Engineer: The target is a Streptomyces protein of the nuclear transport factor 2 family: MTQTTTAVIDRYITLFDRLAHDPAAPEEILALFAPDATVQLFEGQEALVGISALEELYGGFAQGMVDSKHVWTTTKLDDGRIELRWLHASRRVDDRLVALSGVEYVALDADGLITSLDNRMVTSDSRL

The starting design is an 84-residue minibinder: MEEEEAEARAQLERLLEQLELMIEFVEELAEETRSPEWKAFLRALKELRRELKDPGGEDLAENIRRVIRKFDRVVRKFARVIVQ

Structure prediction before any mutation:
């Protein structure tokens, strides 16, 4: 069975939306990352590096959300990265209701593992 | 060519499925909050669903490109919303 580069991204987001409900989801999402993978949550911030940091990140999402939904599209870029455009809505454990949107750039290694996930949120540069 | 069309069709079907789930979820949130911002978000999602269900053209690849452009507009419009 041949896996496409977009299949890993689809699985990542599907697992993200299961973090609040499925105790296996944090481990499964971490399995998608290379050992020294980086995640930059906000443009201009220091990236999180490595599985221990990512475990804390996705564990925090799992503890903080009651429900999470995404709608997304992926586009393969000329440099081999995947451009992920997304809409997100969630209910948090503190009863807040959140809607966000953004764009992420995802790099994969030759084995199909995520090596970097760079968030470029549209919040500060949105067109109105 | 048949493989590319199958992939595009699968992506469109996945997008529709996700959109239906998001609309159902956001309908609950908009009703709960009675928020103009959540209602506007819901309207944008329903417009996107309408576009996805009405192919307009005969070419699947053209339909997907049109859908992606519409989706990009929704993303840019709703960059960040925080409500109670």
């Amino acid at each position: 069975m041949t896996q496409t580069t977009t299949a890993v991204i689809d699985r990542y987001i599907t697992l993200f939306d299961r973090l609040a409900h499925d105790p296996a989801a944090p481990e499964e999402i971490l399995a998608l990352f290379a050992p020294d993978a980086t995640v930059q949550l906000f443009e201009g911030q220091e990236a999180l590096v490595g599985i221990s940091a990512l475990e804390e990140l996705y564990g925090g999402f799992a503890q903080g959300m009651v429900d999470s939904k995404h709608v997304w599209t992926t586009t393969k870029l000329d440099d081999g990265r995947i451009e992920l455009r997304w809409l997100h809505a969630s209910r948090r454990v503190d009863d807040r209701l959140v809607a966000l949107s953004g764009v992420e750039y995802v790099a994969l290694d030759a084995d199909g593992l995520i090596t970097s996930l760079d968030n470029r949120m549209v919040t500060s540069d949105s067109r109105l | 060519m048949e493989e590319e069309e199958a992939e595009a069709r699968a992506q469109l079907e996945r997008l529709l499925e996700q959109l239906e789930l998001m609309i159902e979820f956001v309908e609950e949130l908009a009703e709960e909050t009675r928020s103009p911002e959540w209602k506007a978000f819901l309207r944008a999602l329903k417009e996107l669903r309408r576009e996805l269900k009405d192919p307009g053209g005969e070419d699947l690849a053209e339909n997907i490109r049109r859908v992606i452009r519409k989706f990009d507009r929704v993303v840019r419009k709703f960059a960040r919303v925080i409500v109670q």

Where do they meet?

Analyst: Mostly along the target's strands. Binder helix 1 lays L15, Q18, M22 and F25 across the target stretch from D67 to T73. Helix 2 puts W38 against target A89 and L97 to A99, and helix 3 gathers F71, V74 and V75 around target L87. All structures and binding effects here are computed predictions, not experimental findings.

Engineer: Would the D72→V variant outcompete the starting design for the target?

Analyst: Plausibly not; they are predicted to be evenly matched. Binder D72, in helix 3, forms a salt bridge with target R85. Valine still touches that arginine but has no charge, which suggests the bridge adds little. The starting design remains the running best.

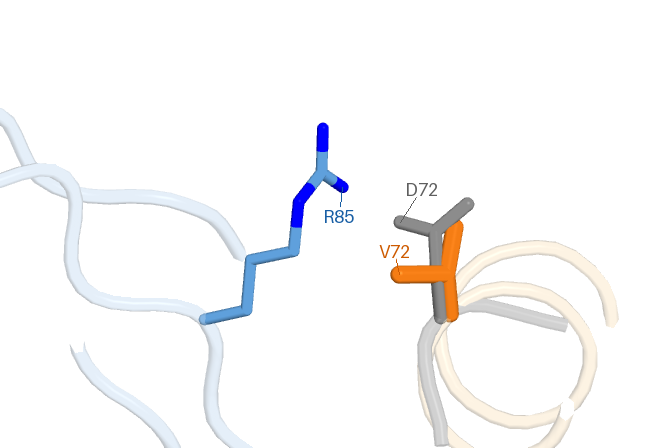
Binder D72→V beside target R85, with the old side chain gray, the new one orange and target residues blue. In every panel, a dashed line is a polar contact in that particular model; the description keeps to bonds found in a majority of the models.

Engineer: Assuming the F25→V + V74→E variant were built, would it beat the running best?

Analyst: Probably not; it is predicted to fall far short. In helix 1, F25 covers target D67, K69, A89 and S90, while V74 in helix 3 meets target L87. The variant cannot be placed reliably on the target. Removing a broad ring and putting a charge against leucine could each hurt, but their effects cannot be separated.

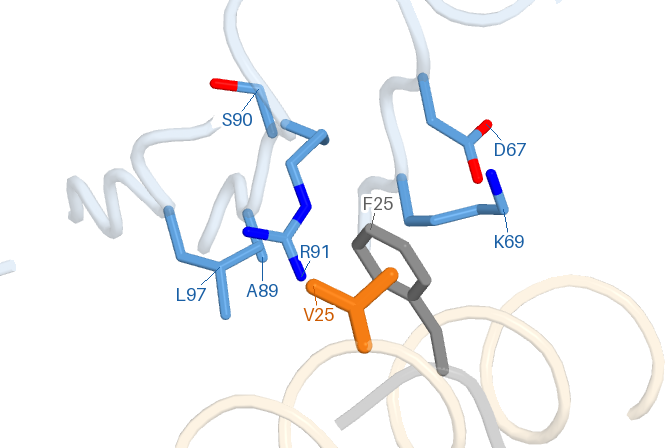
Binder F25→V with target D67, K69, A89, S90, R91 and L97.

Engineer: What consequence does L29→F + D72→T have for binding?

Analyst: Essentially none is predicted. The larger ring in helix 1 extends the leucine's contact with target L97 to S90 and R91, while threonine at binder position 72 lets go of target R85. The changes may offset each other, or both may matter little. Neither is kept.

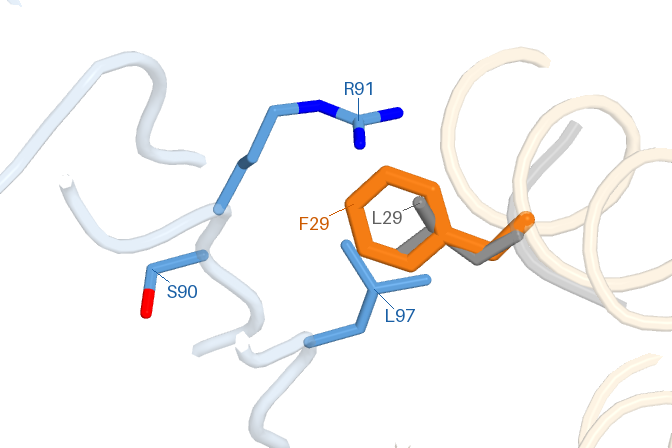
Binder L29→F with target S90, R91 and L97.

Engineer: Identify the impact of F71→A + R80→K on binding strength.

Analyst: Predicted strength is about the same. Binder F71 spans target V71, W72, T73, R85 and L87, whereas alanine reaches only L87. In the binder's loop, R80 rests on target T123, and lysine merely grazes A99. Binder D72 trades its salt bridge for a hydrogen bond to target S101, and binder V75 picks up target L100, so a shifted fit may compensate for the missing ring.

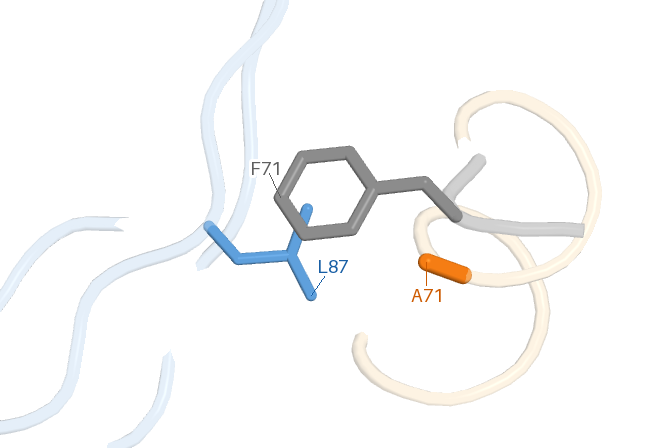
Binder F71→A near target L87, with the old binder laid onto the new pose.

Engineer: Is the effect of R14→F + F71→Q on affinity positive, negative, or null?

Analyst: Negative, in the prediction. Binder R14, in helix 1, makes a salt bridge with target D10 and a hydrogen bond to the backbone of target W72. Phenylalanine touches both residues but makes neither bond. Glutamine at binder position 71 retains only target L87. Since the alanine variant tolerated a similar loss, R14 is a reasonable suspect, though a polar glutamine on this patch could also cost.

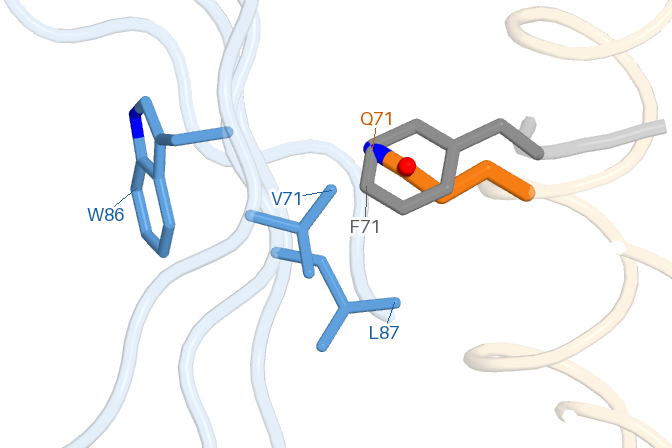
Binder F71→Q with target V71, W86 and L87, the old binder overlaid on the new pose.

Engineer: Would the L15→M variant outcompete the running best?

Analyst: Plausibly not; modelled binding is level. Leucine in helix 1 touches target V71 and T73, and the more flexible methionine keeps only T73. Added contacts elsewhere, with target L87 and V122, may make up the difference.

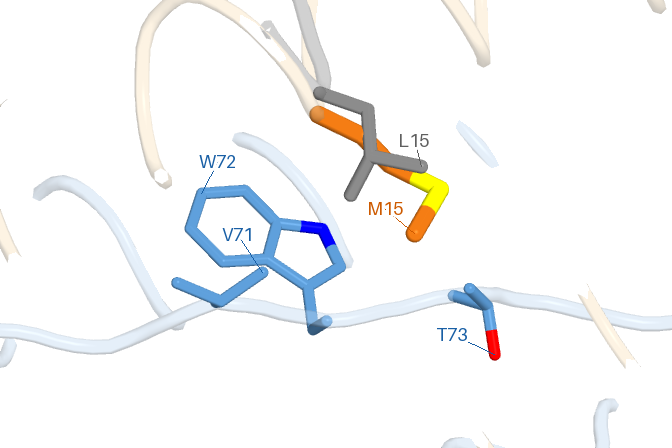
Binder L15→M with target V71, W72 and T73.

Engineer: If the E7→P variant were built, would it bind better than the running best?

Analyst: Probably not; they are expected to be even. Binder E7 only brushes target T4, and proline similarly brushes Q3. Proline usually strains a helix, but this spot early in helix 1, at the edge of the interface, seems forgiving.

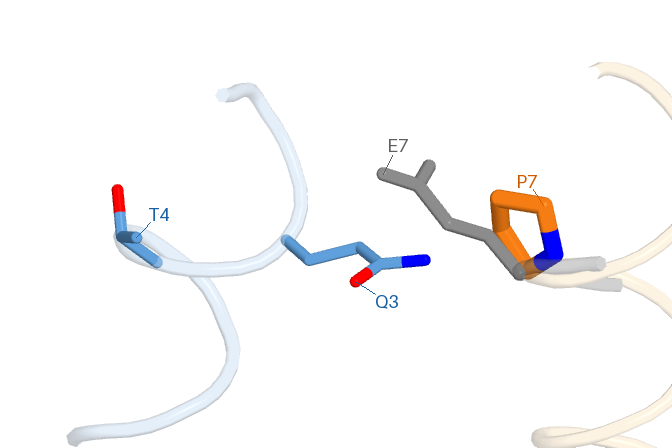
Binder E7→P with target Q3 and T4.

Engineer: What does F25→L do to binding?

Analyst: Predicted binding is essentially unchanged. Leucine keeps the ring's contacts with target D67, K69 and A89 and gives up S90. A fairly large hydrophobic side chain appears sufficient here, even without aromatic character.

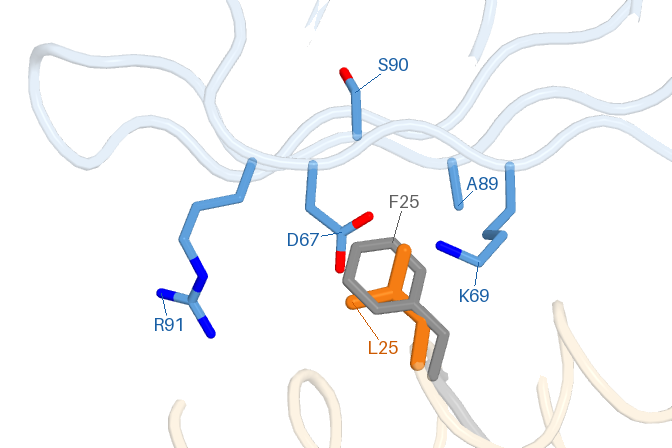
Binder F25→L with target D67, K69, A89, S90 and R91.

Engineer: Identify the impact of M22→W on binding strength.

Analyst: Predicted strength decreases sharply. Binder M22 reaches from helix 1 into the middle of the site, among target K69, H70, V71, H88 and A89. With tryptophan, no dependable bound arrangement emerges. Its rigid double ring is probably too bulky for a space that flexible methionine fits.

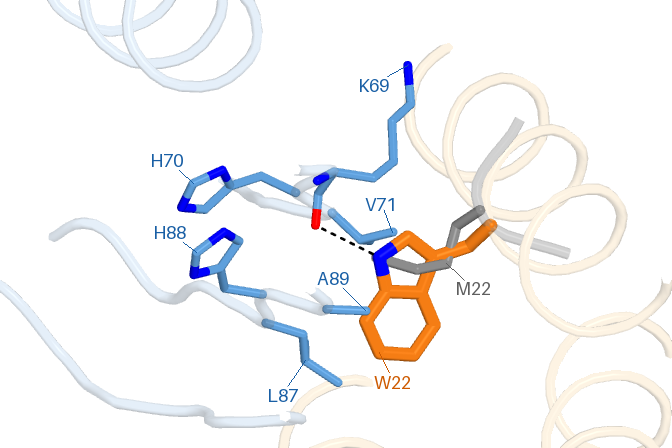
Binder M22→W with target K69, H70, V71, L87, H88 and A89.

Engineer: Is the effect of R80→L on affinity positive, negative, or null?

Analyst: Null, as computed. This binder loop residue exchanges contact with target T123 for contact with L128. Pairing two leucines is chemically reasonable, but the position seems to have no strong preference for either charge or hydrophobicity.

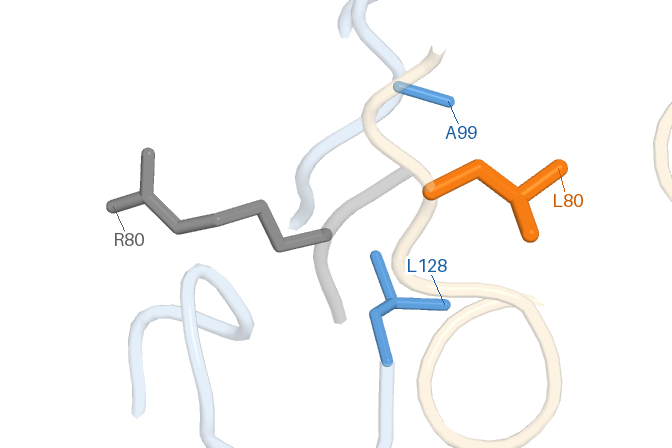
Binder R80→L with target A99 and L128, the old binder laid onto the new pose.

Engineer: Would the A79→E variant outcompete the running best?

Analyst: Plausibly not; the prediction is a tie. Binder A79, in the same loop, hydrogen-bonds through its backbone to target S101 and lies against V122 and T123. Glutamate leaves only a glancing touch on S101, so those contacts appear dispensable in this design.

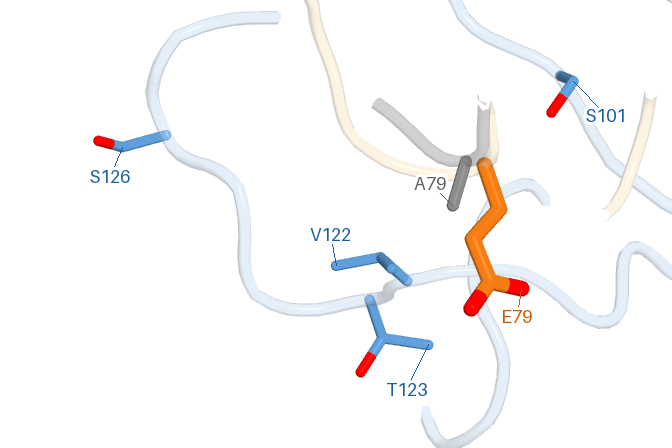
Binder A79→E with target S101, V122, T123 and S126.

Engineer: Assuming the M22→F variant were built, would it beat the running best?

Analyst: Probably not; they are predicted to bind about equally. Phenylalanine keeps all of methionine's partners and adds target L87. The space evidently accepts a single ring where it did not accept tryptophan, although the extra contact brings no clear benefit.

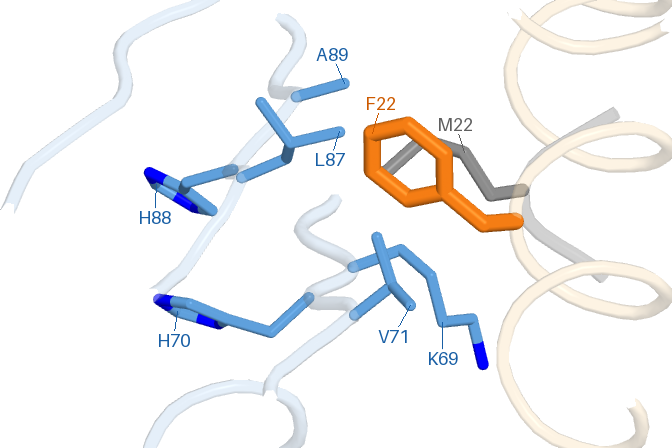
Binder M22→F with target K69, H70, V71, L87, H88 and A89.

Engineer: What consequence does A10→E + T33→A have for binding?

Analyst: Predicted binding becomes stronger, and this variant becomes the running best. The contacts do not really explain why. Both positions are in binder helix 1: residue 10 has no lasting contact in either form, and residue 33 only skims target L97 before and after. Elsewhere, binder V75 gains target G102 and binder A79 loses target T123. An effect on the helix itself is possible, but neither substitution can be credited alone. Both are carried forward.

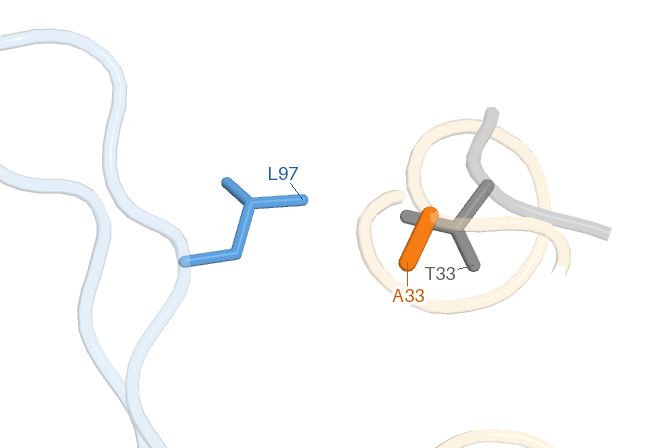
Binder T33→A beside target L97.

Engineer: Identify the impact of W38→L on binding strength.

Analyst: Modelled strength drops a long way. In the running best, this helix 2 tryptophan lies across target L97, V98 and A99. Leucine reaches only L97, and a new backbone hydrogen bond between binder V83 and target L97 does not make up for it. This nonpolar stretch probably needs the breadth of the indole ring as well as its hydrophobicity.

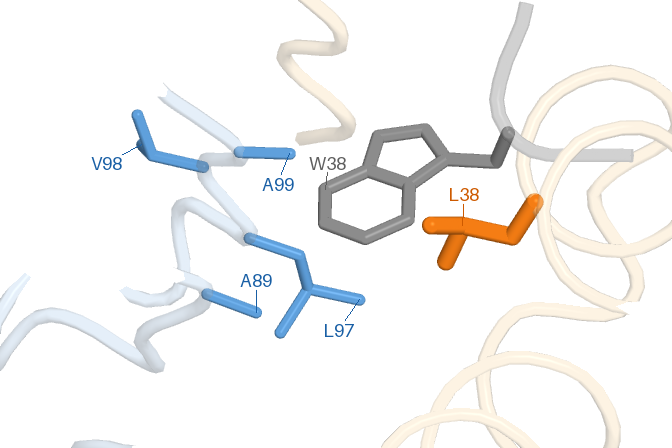
Binder W38→L with target A89, L97, V98 and A99.

Engineer: Is the effect of M22→Y on affinity positive, negative, or null?

Analyst: Null, by prediction. Like phenylalanine, tyrosine preserves methionine's contacts and adds target L87, again suggesting room for one ring. Binder E28 also gains a salt bridge with target R91, without evident advantage. Methionine stays.

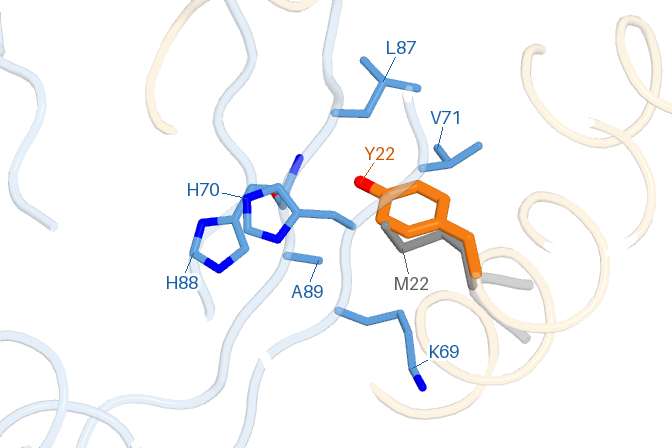
Binder M22→Y with target K69, H70, V71, L87, H88 and A89.

Engineer: Would the Q18→S + E32→D variant outcompete the running best?

Analyst: Plausibly not; their computed binding looks evenly matched. Both substitutions shorten side chains in helix 1. Binder Q18 touches target V71 and W72 and hydrogen-bonds to the W72 backbone, while serine simply touches W72. Aspartate at binder position 32 keeps the salt bridge to target R91 but loses L97. Binder R14 picks up a bond to the target W72 backbone, perhaps covering for the glutamine.

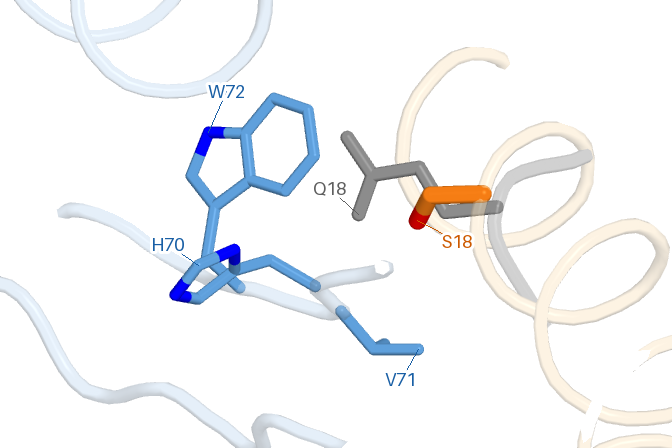
Binder Q18→S with target H70, V71 and W72.

Engineer: Assuming the L15→F variant were built, would it beat the running best?

Analyst: Most likely yes, according to the prediction. Leucine touches target V71 and T73, and phenylalanine holds both while adding W72. Binder I68 also comes against target T73, although binder Q18 loses its hydrogen bond. The flat ring probably covers this strand more fully than leucine or methionine can. The substitution joins A10→E + T33→A in the running best.

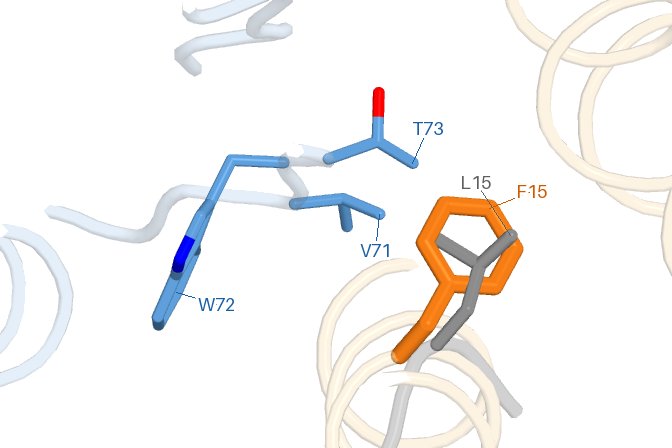
Binder L15→F with target V71, W72 and T73.

Engineer: What consequence does Q18→R + V75→H have for binding?

Analyst: Binding is predicted to become weaker. Arginine at binder position 18 hydrogen-bonds to the target W72 backbone but leaves V71. In helix 3, V75 sits against target L87, S101 and G102, with a backbone hydrogen bond to S101. Histidine gives up that bond and L87, instead reaching target R85 and V122 and bonding to the backbones of W86 and G102. Binder V74 also loses target L87. The new polar bonds may not repay the lost nonpolar packing, though either substitution could be responsible.

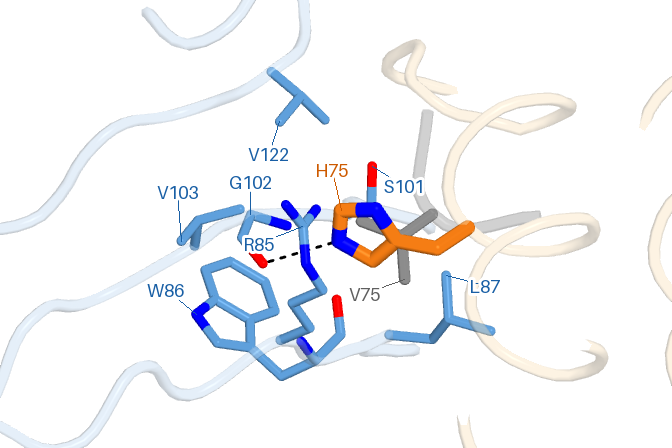
Binder V75→H with target R85, W86, L87, S101, G102 and V122.

Engineer: Identify the impact of V75→H + I82→Q on binding strength.

Analyst: Expected strength decreases greatly. Here histidine retains target L87, S101 and G102, but bonds to the G102 backbone in place of S101. Binder I82, in a short strand, pairs backbone to backbone with target A99, which glutamine hardly reaches. Binder Q11, I68 and V74 also lose contacts. Isoleucine favors strand conformations, so replacing it may loosen the pairing. Histidine appears in both weakened variants, however, and neither substitution is seen alone.

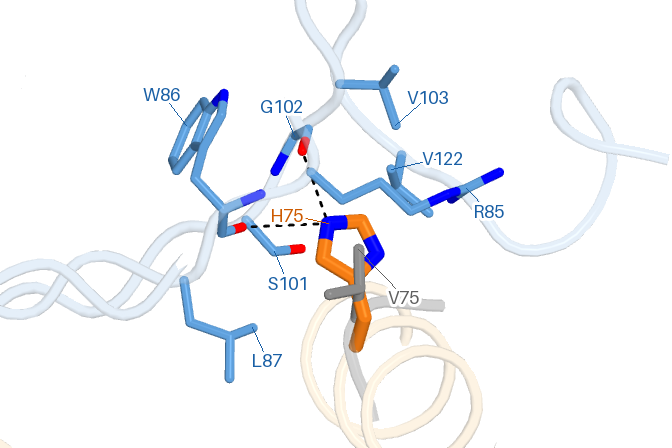
Binder V75→H amid target R85, W86, L87, S101, G102 and V122.

Engineer: Which design is best overall?

Analyst: The one carrying A10→E + L15→F + T33→A, which has a confidently modelled interface and is predicted to bind better than the start: MEEEEAEAREQLERFLEQLELMIEFVEELAEEARSPEWKAFLRALKELRRELKDPGGEDLAENIRRVIRKFDRVVRKFARVIVQ

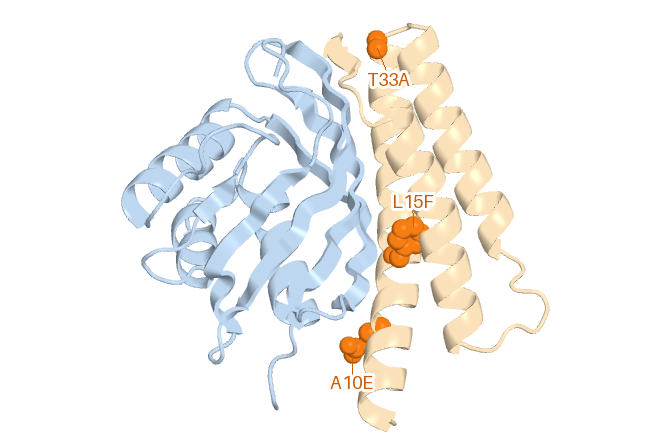
The whole final complex, with the target pale blue, the binder pale orange and side chains that differ from the start as orange spheres.

Engineer: What does this target want from a binder?

Analyst: The predictions favor hydrophobic side chains sized to each part of its strands. The clearest cases are binder W38 over target L97 to A99 and binder F15 over target V71 to T73. Binder position 22 accepts methionine or a single aromatic ring, and position 25 accepts phenylalanine or leucine.

On less direct evidence from paired substitutions, they favor keeping binder R14 near target D10, small nonpolar V74 and V75 against target L87, and binder I82 paired with target A99. Binder E10 and A33 are favored together, for unclear reasons. Binder positions 7, 72, 79 and 80 tolerate the substitutions tried.

The predictions argue against tryptophan at binder position 22 and against shrinking W38 to leucine. They also warn against combining a small residue at 25 with a charge at 74, and against the combinations containing histidine at 75. Added contacts or hydrogen bonds do not by themselves ensure stronger predicted binding, so the fit of each side chain deserves attention first.